Target, the probable transcription termination protein NusA from Thermoplasmata: MKIKLTQQEMHYMTIAEGFIHAPIIDCIERSDRITFIVPKGKLGKAIGKEARNIKRLEQIFKKEVRFVEYDEDKKQFIINLFKPFKLDKVVVNEEEKKVSVVVNARDKGKAIGKDGRNITILREIAKRQHDINELKVL

Starting binder, a nanobody (VHH): DVQLVESGGGLVQPGGSLRLSCAASESSISFYLTAWYRQGPGEQRELVAVISPFGEMKYADSVKGRFTISRDNAKNMVYLLMSNLRPEDTAVYYCNRVSGGPWGQGTQVTVSS

The predicted pose of the binder on its target:
């Protein structure tokens, strides 16, 4: 599946790569949040000591900045995608390209977000990176 | 780190065209934001054009409509097609990953009548 980037997302990626000195696989801007996908093993470098890079990028962009670590293993990527929320279970239906997750009951509301804001962003990332047609929080 | 090698520069008259090439030693360059930069005499290196792994492109305002960045992943190449060249485009041109890496020697472009 071909990922398309807006000119604004290209702008964000160009600036962010220059600061974090690690490659960025994808950038998704929705509302006031910019989410960057980074290669496996690069999350720490992307975040920086004491979240220095996140803090600086948020000042520059005037938006929330988040990094998600890519993984070629679909299940592990979904686990990464939902951080900091721990997943009790991840069920993958490969034939229908659907994933269901069980999140701790206390965290379920936060994982979905106000008006579904968070889960909507996560669904888009899952579709872009792993061709997941449906991502459901049980 | 991937070493990138620039080529294709030369002397050209105003209004002319050149195609610069950026050769990578490994296929991994196809997964990086890759950019062309230039540095004129006594000036800081400036970003000219960027291409994403997916083929999305971004240009400096000074070159929009005149320069085209492209990539050929099968050949591990990134190109900069420069058209309607002006004397102010005179510079040493470099390619690099936006995330950083060793700078090559660059390739000189001189636009003069």
């Amino acid at each position: 599946m071909k990922i398309k980037l807006t000119q604004q997302e290209m702008h964000y990626m160009t600036i962010a790569e220059g600061f974090i000195h690690a490659p960025i696989i994808d950038c998704i801007e929705r509302s006031d949040r910019i989410t960057f996908i980074v290669p496996k093993g690069k999350l720490g470098k992307a975040i920086g000591k004491e979240a220095r890079n996140i803090k600086r990028l948020e000042q520059i962009f005037k938006k929330e900045v988040r990094f998600v670590e890519y993984d070629e293993d679909k299940k592990q990527f979904i686990i990464n995608l939902f951080k900091p929320f721990k997943l009790d279970k991840v069920v993958v239906n490969e034939e229908e390209k659907k994933v269901s997750v069980v999140v701790n009951a206390r965290d379920k509301g936060k994982a979905i977000g106000k008006d579904g804001r968070n889960i909507t962003i996560l669904r888009e990332i899952a579709k872009r990176q792993h061709d997941i047609n449906e991502l459901k929080v049980l | 780190d991937v070493q990138l090698v620039e080529s294709g520069g030369g002397l050209v008259q105003p209004g002319g065209s050149l195609r610069l090439s950026c050769a990578a030693s490994e296929s991994s360059i196809s997964f990086y934001l890759t950019a062309w930069y230039r540095q004129g005499p006594g000036e800081q290196r400036e970003l000219v054009a960027v291409i994403s792994p997916f083929g999305e492109m971004k240009y400096a305002d000074s070159v929009k409509g005149r320069f085209t960045i492209s990539r050929d992943n099968a050949k591990n190449m990134v190109y900069l097609l420069m058209s309607n060249l002006r004397p102010e485009d005179t510079a040493v041109y470099y390619c690099n990953r936006v995330s950083g890496g060793p700078w090559g020697q660059g390739t000189q472009v001189t636009v003069s009548s």

The site on NusA centres on a helix bearing Gln7, Met10, His11, Met13, Thr14, Glu17 and Gly18. Beside it lie two loop stretches, Ile3 through Leu5 and His21 through Ile24, along with Ile25 in a strand and Pro39 in another loop. Residues are numbered sequentially along each chain, without an antibody numbering scheme.

Every structure and binding outcome described here is computed, and none is measured. Each mutant is compared with the working design, the best sequence up to that point.

## Mutant 1: position 33

Problem: The starting nanobody has no reliable placement on NusA, so its residues have no assignable contacts. What happens with the mutation Leu33 to Phe, in its CDR1 loop?

Solution: Predicted affinity falls, and Leu33 stays. Phenylalanine keeps the position hydrophobic while adding a larger, rigid ring. The mutant cannot be placed reliably either, so no contact explains the loss.

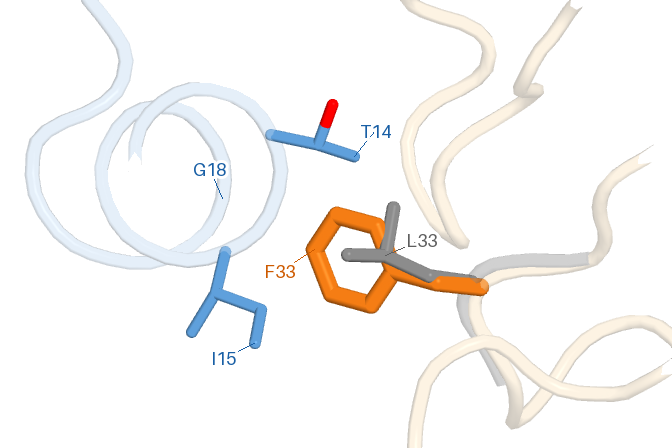
Binder Leu33 to Phe near target Thr14, Ile15 and Gly18, with the old binder laid onto the new pose, the old side chain gray, the new one orange and target residues blue. In every panel, a dashed line is a polar contact in that particular model; the text follows the consensus of the predictions, so the two can differ.

## Mutant 2: position 99

Problem: In the binder's CDR3, Ser99 to Arg replaces a small polar side chain with a long, positively charged one. How does the model respond?

Solution: Computed binding goes down, and the mutation is dropped. Arginine can pair with acidic residues, but the binder's orientation remains too uncertain to assign it a partner.

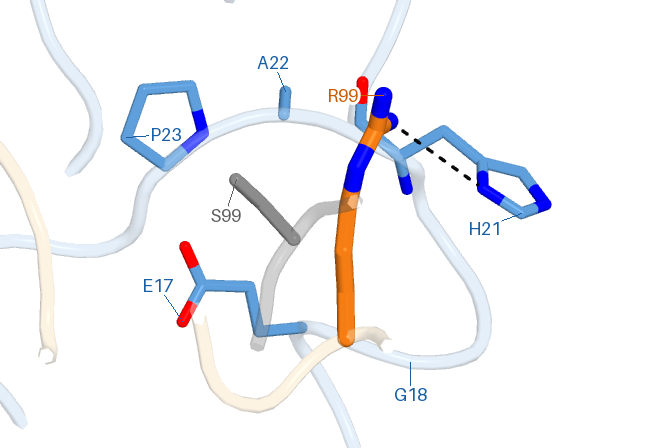
Binder Ser99 to Arg, shown with target Glu17, Gly18, His21, Ala22 and Pro23.

## Mutant 3: positions 50, 52, 58 and 99

Problem: What comes of combining Val50 to Met, Ser52 to Val and Lys58 to Thr in the binder's CDR2 with Ser99 to Asn in CDR3?

Solution: The result is a predicted loss, and none of the four is kept. No dependable complex emerges, and the loss cannot be traced to any one mutation.

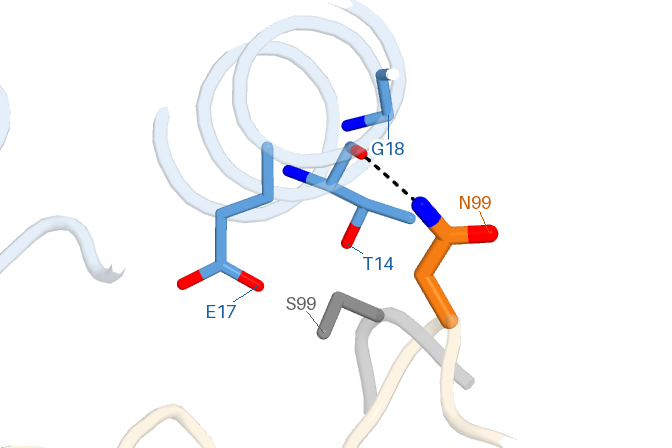
Binder Ser99 to Asn near target Thr14, Glu17 and Gly18, with the old binder superimposed on the new pose.

## Mutant 4: position 98

Problem: Val98 to Tyr exchanges a compact, branched side chain in the binder's CDR3 for an aromatic ring with a hydroxyl. Which way does predicted affinity move?

Solution: It falls, so Val98 remains. The larger side chain does not settle the nanobody onto the target, and the cause of the decline is unclear.

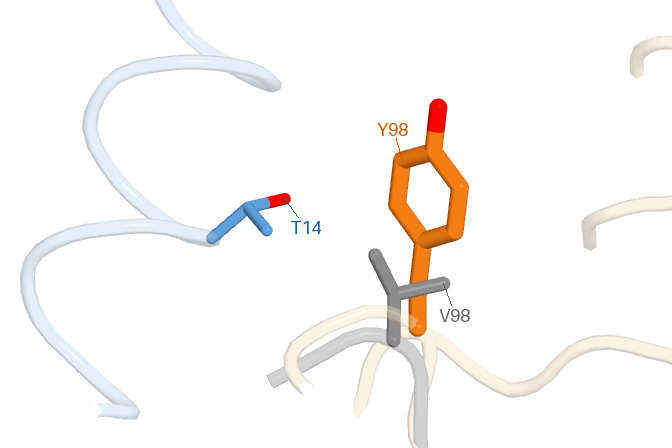
Binder Val98 to Tyr beside target Thr14, with the old binder laid onto the new pose.

## Mutant 5: positions 33, 52, 54 and 99

Problem: All three binding loops change through Leu33 to Pro, Ser52 to Asp, Phe54 to Ile and Ser99 to Trp. What is their joint effect?

Solution: The modelled interaction gets weaker, and the set is discarded. It introduces a backbone constraint, a negative charge and a bulky ring at once. With the docking still unresolved, these effects cannot be separated.

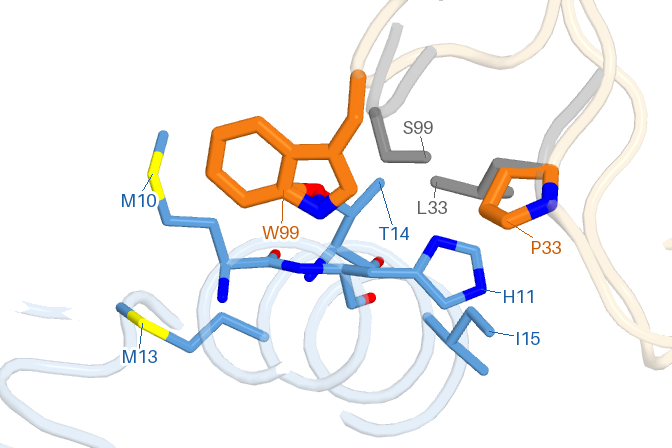
Binder Ser99 to Trp and Leu33 to Pro near target Met10, His11, Met13, Thr14 and Ile15, with the old binder overlaid on the new pose.

## Mutant 6: position 99

Problem: What if the binder loses a CDR3 side chain altogether, through Ser99 to Gly?

Solution: A predicted loss follows, and serine stays. Glycine may make the loop more flexible and costlier to order, though there is no trustworthy complex against which to check this idea.

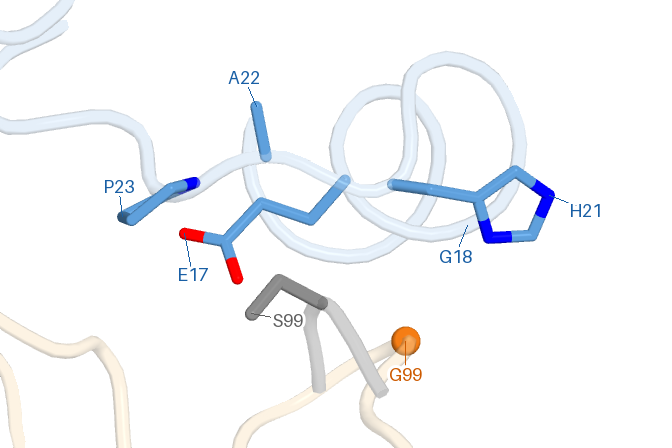
Binder Ser99 to Gly, with target Glu17, Gly18, His21, Ala22 and Pro23.

## Mutant 7: positions 52, 54, 56 and 57

Problem: The binder's CDR2 receives Ser52 to Thr, Phe54 to Pro, Glu56 to Ser and Met57 to Thr. How does this version compare?

Solution: Computed binding goes down, leaving the working design as it is. The loop gives up an aromatic ring and a negative charge, but its placement is too uncertain to show whether either matters.

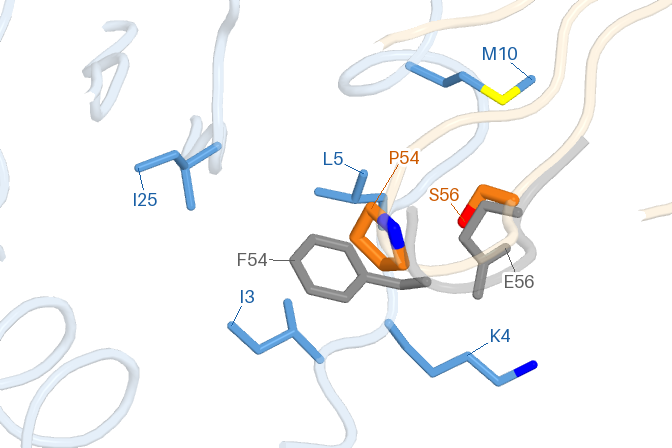
Binder Phe54 to Pro and Glu56 to Ser, with target Ile3, Lys4, Leu5, Met10 and Ile25.

## Mutant 8: position 52

Problem: Ser52 to Ile puts a branched hydrophobic side chain into the binder's CDR2. What does it do on its own?

Solution: Predicted affinity falls, and Ser52 is retained. The nanobody still finds no definite seat on NusA, so contacts offer no explanation.

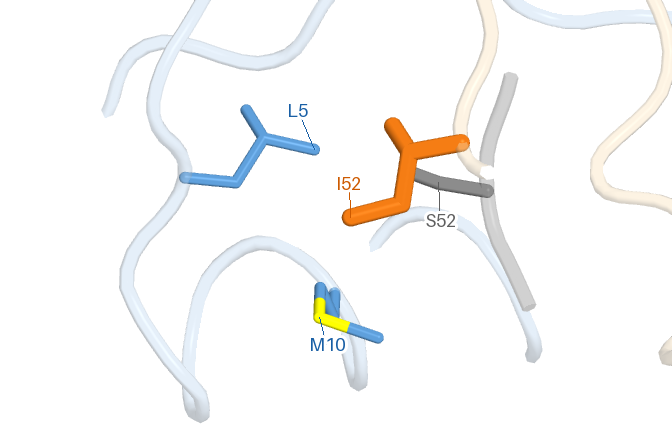
Binder Ser52 to Ile near target Leu5 and Met10.

## Mutant 9: position 33

Problem: Leu33 to Asn makes this CDR1 position of the binder polar, with a modest reduction in size. What follows?

Solution: The modelled interaction gets weaker, and its geometry stays undefined. Leu33 is kept. Since phenylalanine and asparagine each fare worse, the position may prefer a medium aliphatic side chain.

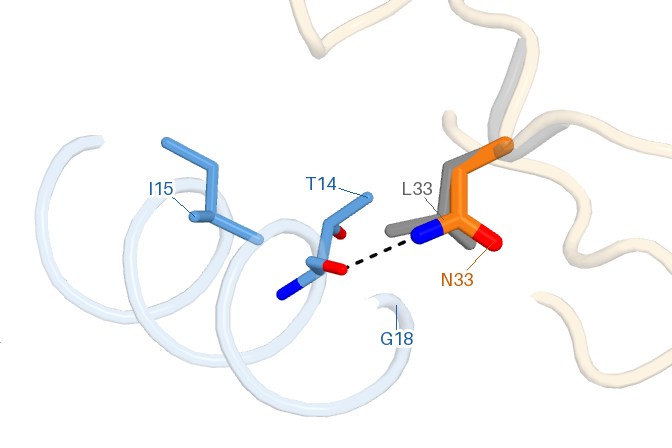
Binder Leu33 to Asn near target Thr14, Ile15 and Gly18, with the old binder superimposed on the new pose.

## Mutant 10: position 54

Problem: Phe54 to Tyr adds a hydroxyl to a ring in the binder's CDR2 that has no assignable contacts. What is the effect?

Solution: There is a large predicted gain, and this mutant becomes the working design. The nanobody now has a well-defined position, with Tyr54 resting against target Ile3 and Leu5 and hydrogen bonding to the backbone of target Ile25.

The ring suits those two hydrophobic side chains, but phenylalanine offers the same ring. The likely difference is the hydroxyl, whose directional bond to the backbone could fix the loop in one orientation.

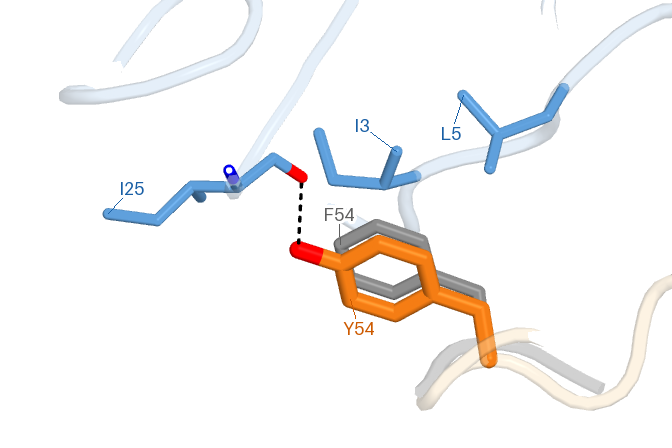
Binder Phe54 to Tyr, with target Ile3, Leu5 and Ile25.

## Mutant 11: position 52

Problem: With Tyr54 in place, binder Ser52 lies against target Met10. What does Ser52 to Ile do in this setting?

Solution: Computed binding goes down sharply, and serine stays. The model can no longer place the nanobody with confidence. Isoleucine is a reasonable chemical match for methionine, so the trouble is probably a lack of room where CDR2 meets the helix.

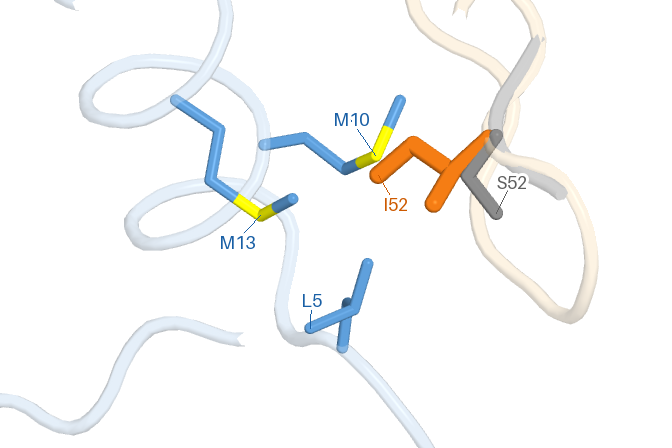
Binder Ser52 to Ile near target Leu5, Met10 and Met13, with the mutant laid onto the earlier design's pose.

## Mutant 12: position 50

Problem: Val50, in the binder's CDR2, also touches target Met10. How does Val50 to Tyr fare?

Solution: The predicted loss is large, so Val50 remains. The defined binding arrangement disappears. A plausible reading is that valine fits closely against Met10, whereas a much longer aromatic side chain holds the two surfaces apart.

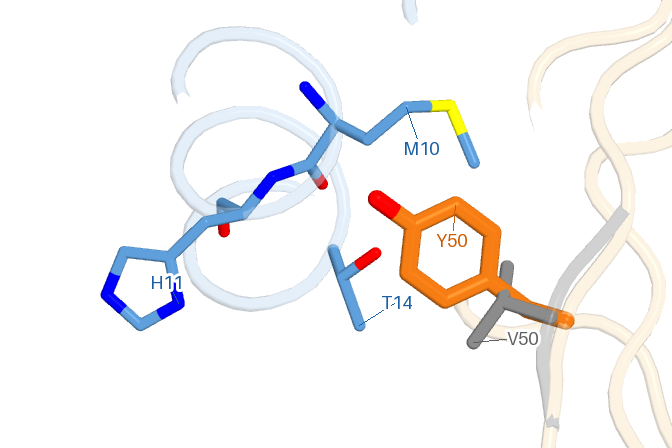
Binder Val50 to Tyr near target Met10, His11 and Thr14, with the mutant overlaid on the earlier design's pose.

## Mutant 13: positions 31, 57, 58 and 99

Problem: The binder takes Phe31 to Ile, Met57 to Thr, Lys58 to Leu and Ser99 to Ala. Beforehand, Phe31 in CDR1 has no consistent target contact. In CDR2, Met57 makes a backbone hydrogen bond to target Gln7, and Lys58 lies against target Met10 and His11. Ser99 in CDR3 touches target Glu17, His21 and Ala22, with a backbone hydrogen bond to Glu17. What do the four mutations do together?

Solution: Predicted affinity rises, and all four enter the working design. Ile31 just grazes target Pro23, Thr57 keeps the bond to Gln7, and Leu58 rests on Met10. Ala99 sits against target His21 and Ala22 and makes backbone hydrogen bonds to both Glu17 and His21.

The added bond may help, as may pairing nonpolar leucine with methionine. No mutant isolates these changes, so the credit belongs to the group.

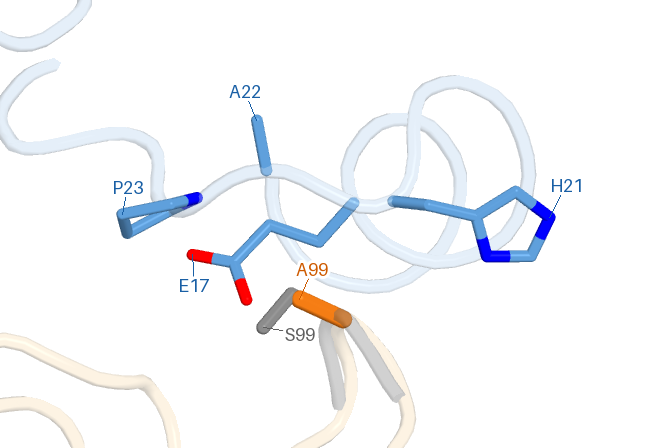
Binder Ser99 to Ala, with target Glu17, His21, Ala22 and Pro23.

## Mutant 14: position 34

Problem: Thr34, in the binder's CDR1, makes no persistent contact with NusA. What is the result of Thr34 to Met?

Solution: The modelled interaction gets stronger, and Met34 is carried forward. It has no lasting target contact either, but its neighbours' contacts change: binder Ile31 now packs against target Pro23, while binder Leu33 loses touch with target Met10. Methionine may act indirectly by adjusting how CDR1 sits, although this exchange of contacts does not fully explain the gain.

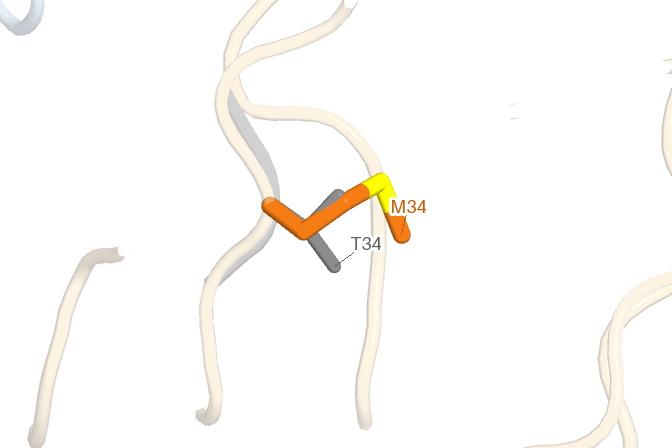
Binder Thr34 to Met, with no target residue close enough to be drawn.

## Mutant 15: position 52

Problem: Binder Ser52 contacts target Met10 in the working design. What happens with an aromatic replacement, Ser52 to Tyr?

Solution: Predicted affinity falls steeply, and the mutation is rejected. The nanobody loses its reliable placement. Isoleucine and tyrosine differ in shape and polarity but both exceed serine in size, which suggests that space is the constraint here.

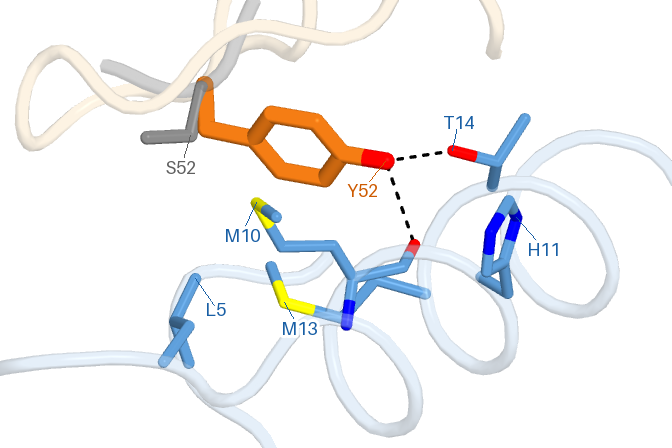
Binder Ser52 to Tyr, with target Leu5, Met10, His11, Met13 and Thr14.

## The resulting design and its interface

The best design overall is mutant 14, a large predicted gain over the start, with a confidently modelled interface. It carries Phe31 to Ile, Thr34 to Met, Phe54 to Tyr, Met57 to Thr, Lys58 to Leu and Ser99 to Ala.

Final sequence: DVQLVESGGGLVQPGGSLRLSCAASESSISIYLMAWYRQGPGEQRELVAVISPYGETLYADSVKGRFTISRDNAKNMVYLLMSNLRPEDTAVYYCNRVAGGPWGQGTQVTVSS

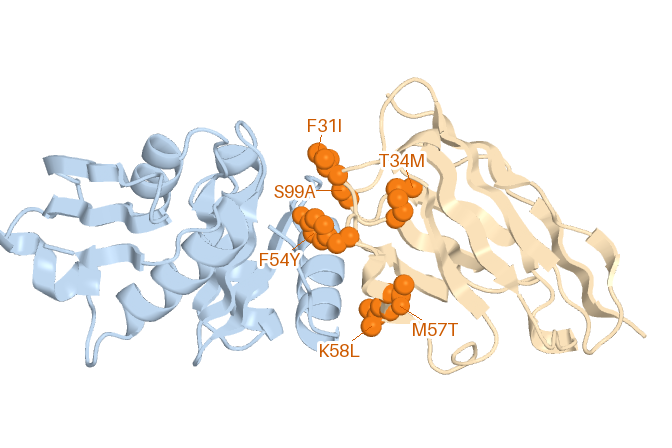
The whole final complex, with the target pale blue, the binder pale orange and the side chains that differ from the start as orange spheres.

Above all, the predictions favor tyrosine at binder position 54, where it packs against target Ile3, Leu5 and Ile25 and bonds to the Ile25 backbone. Around target Met10, they favor a compact Val50 and a small Ser52. The rest of CDR2 extends this patch: Glu56 touches target Lys4, Leu5 and Met10, Leu58 covers Met10 and His11, and position 57 bonds to Gln7 through its backbone, whether it holds methionine or threonine.

Further along the helix, the predictions favor aliphatic side chains, with binder Leu33 against target Met13, Thr14 and Glu17, and binder Val98 against Thr14 and Glu17. The binder's small Ala99 fits against target Glu17, His21 and Ala22 and supplies backbone hydrogen bonds, while its Ile31 and Tyr32 meet target Pro23. Met34 is favored despite making no steady contact, whereas Ile31, Thr57, Leu58 and Ala99 are supported only as a set.

The clearest thing to avoid is added bulk at binder positions 50 and 52, next to target Met10. Phenylalanine or asparagine at 33, tyrosine at 98, and arginine or glycine at 99 also bring predicted losses, though that evidence comes from designs without a settled position on the target.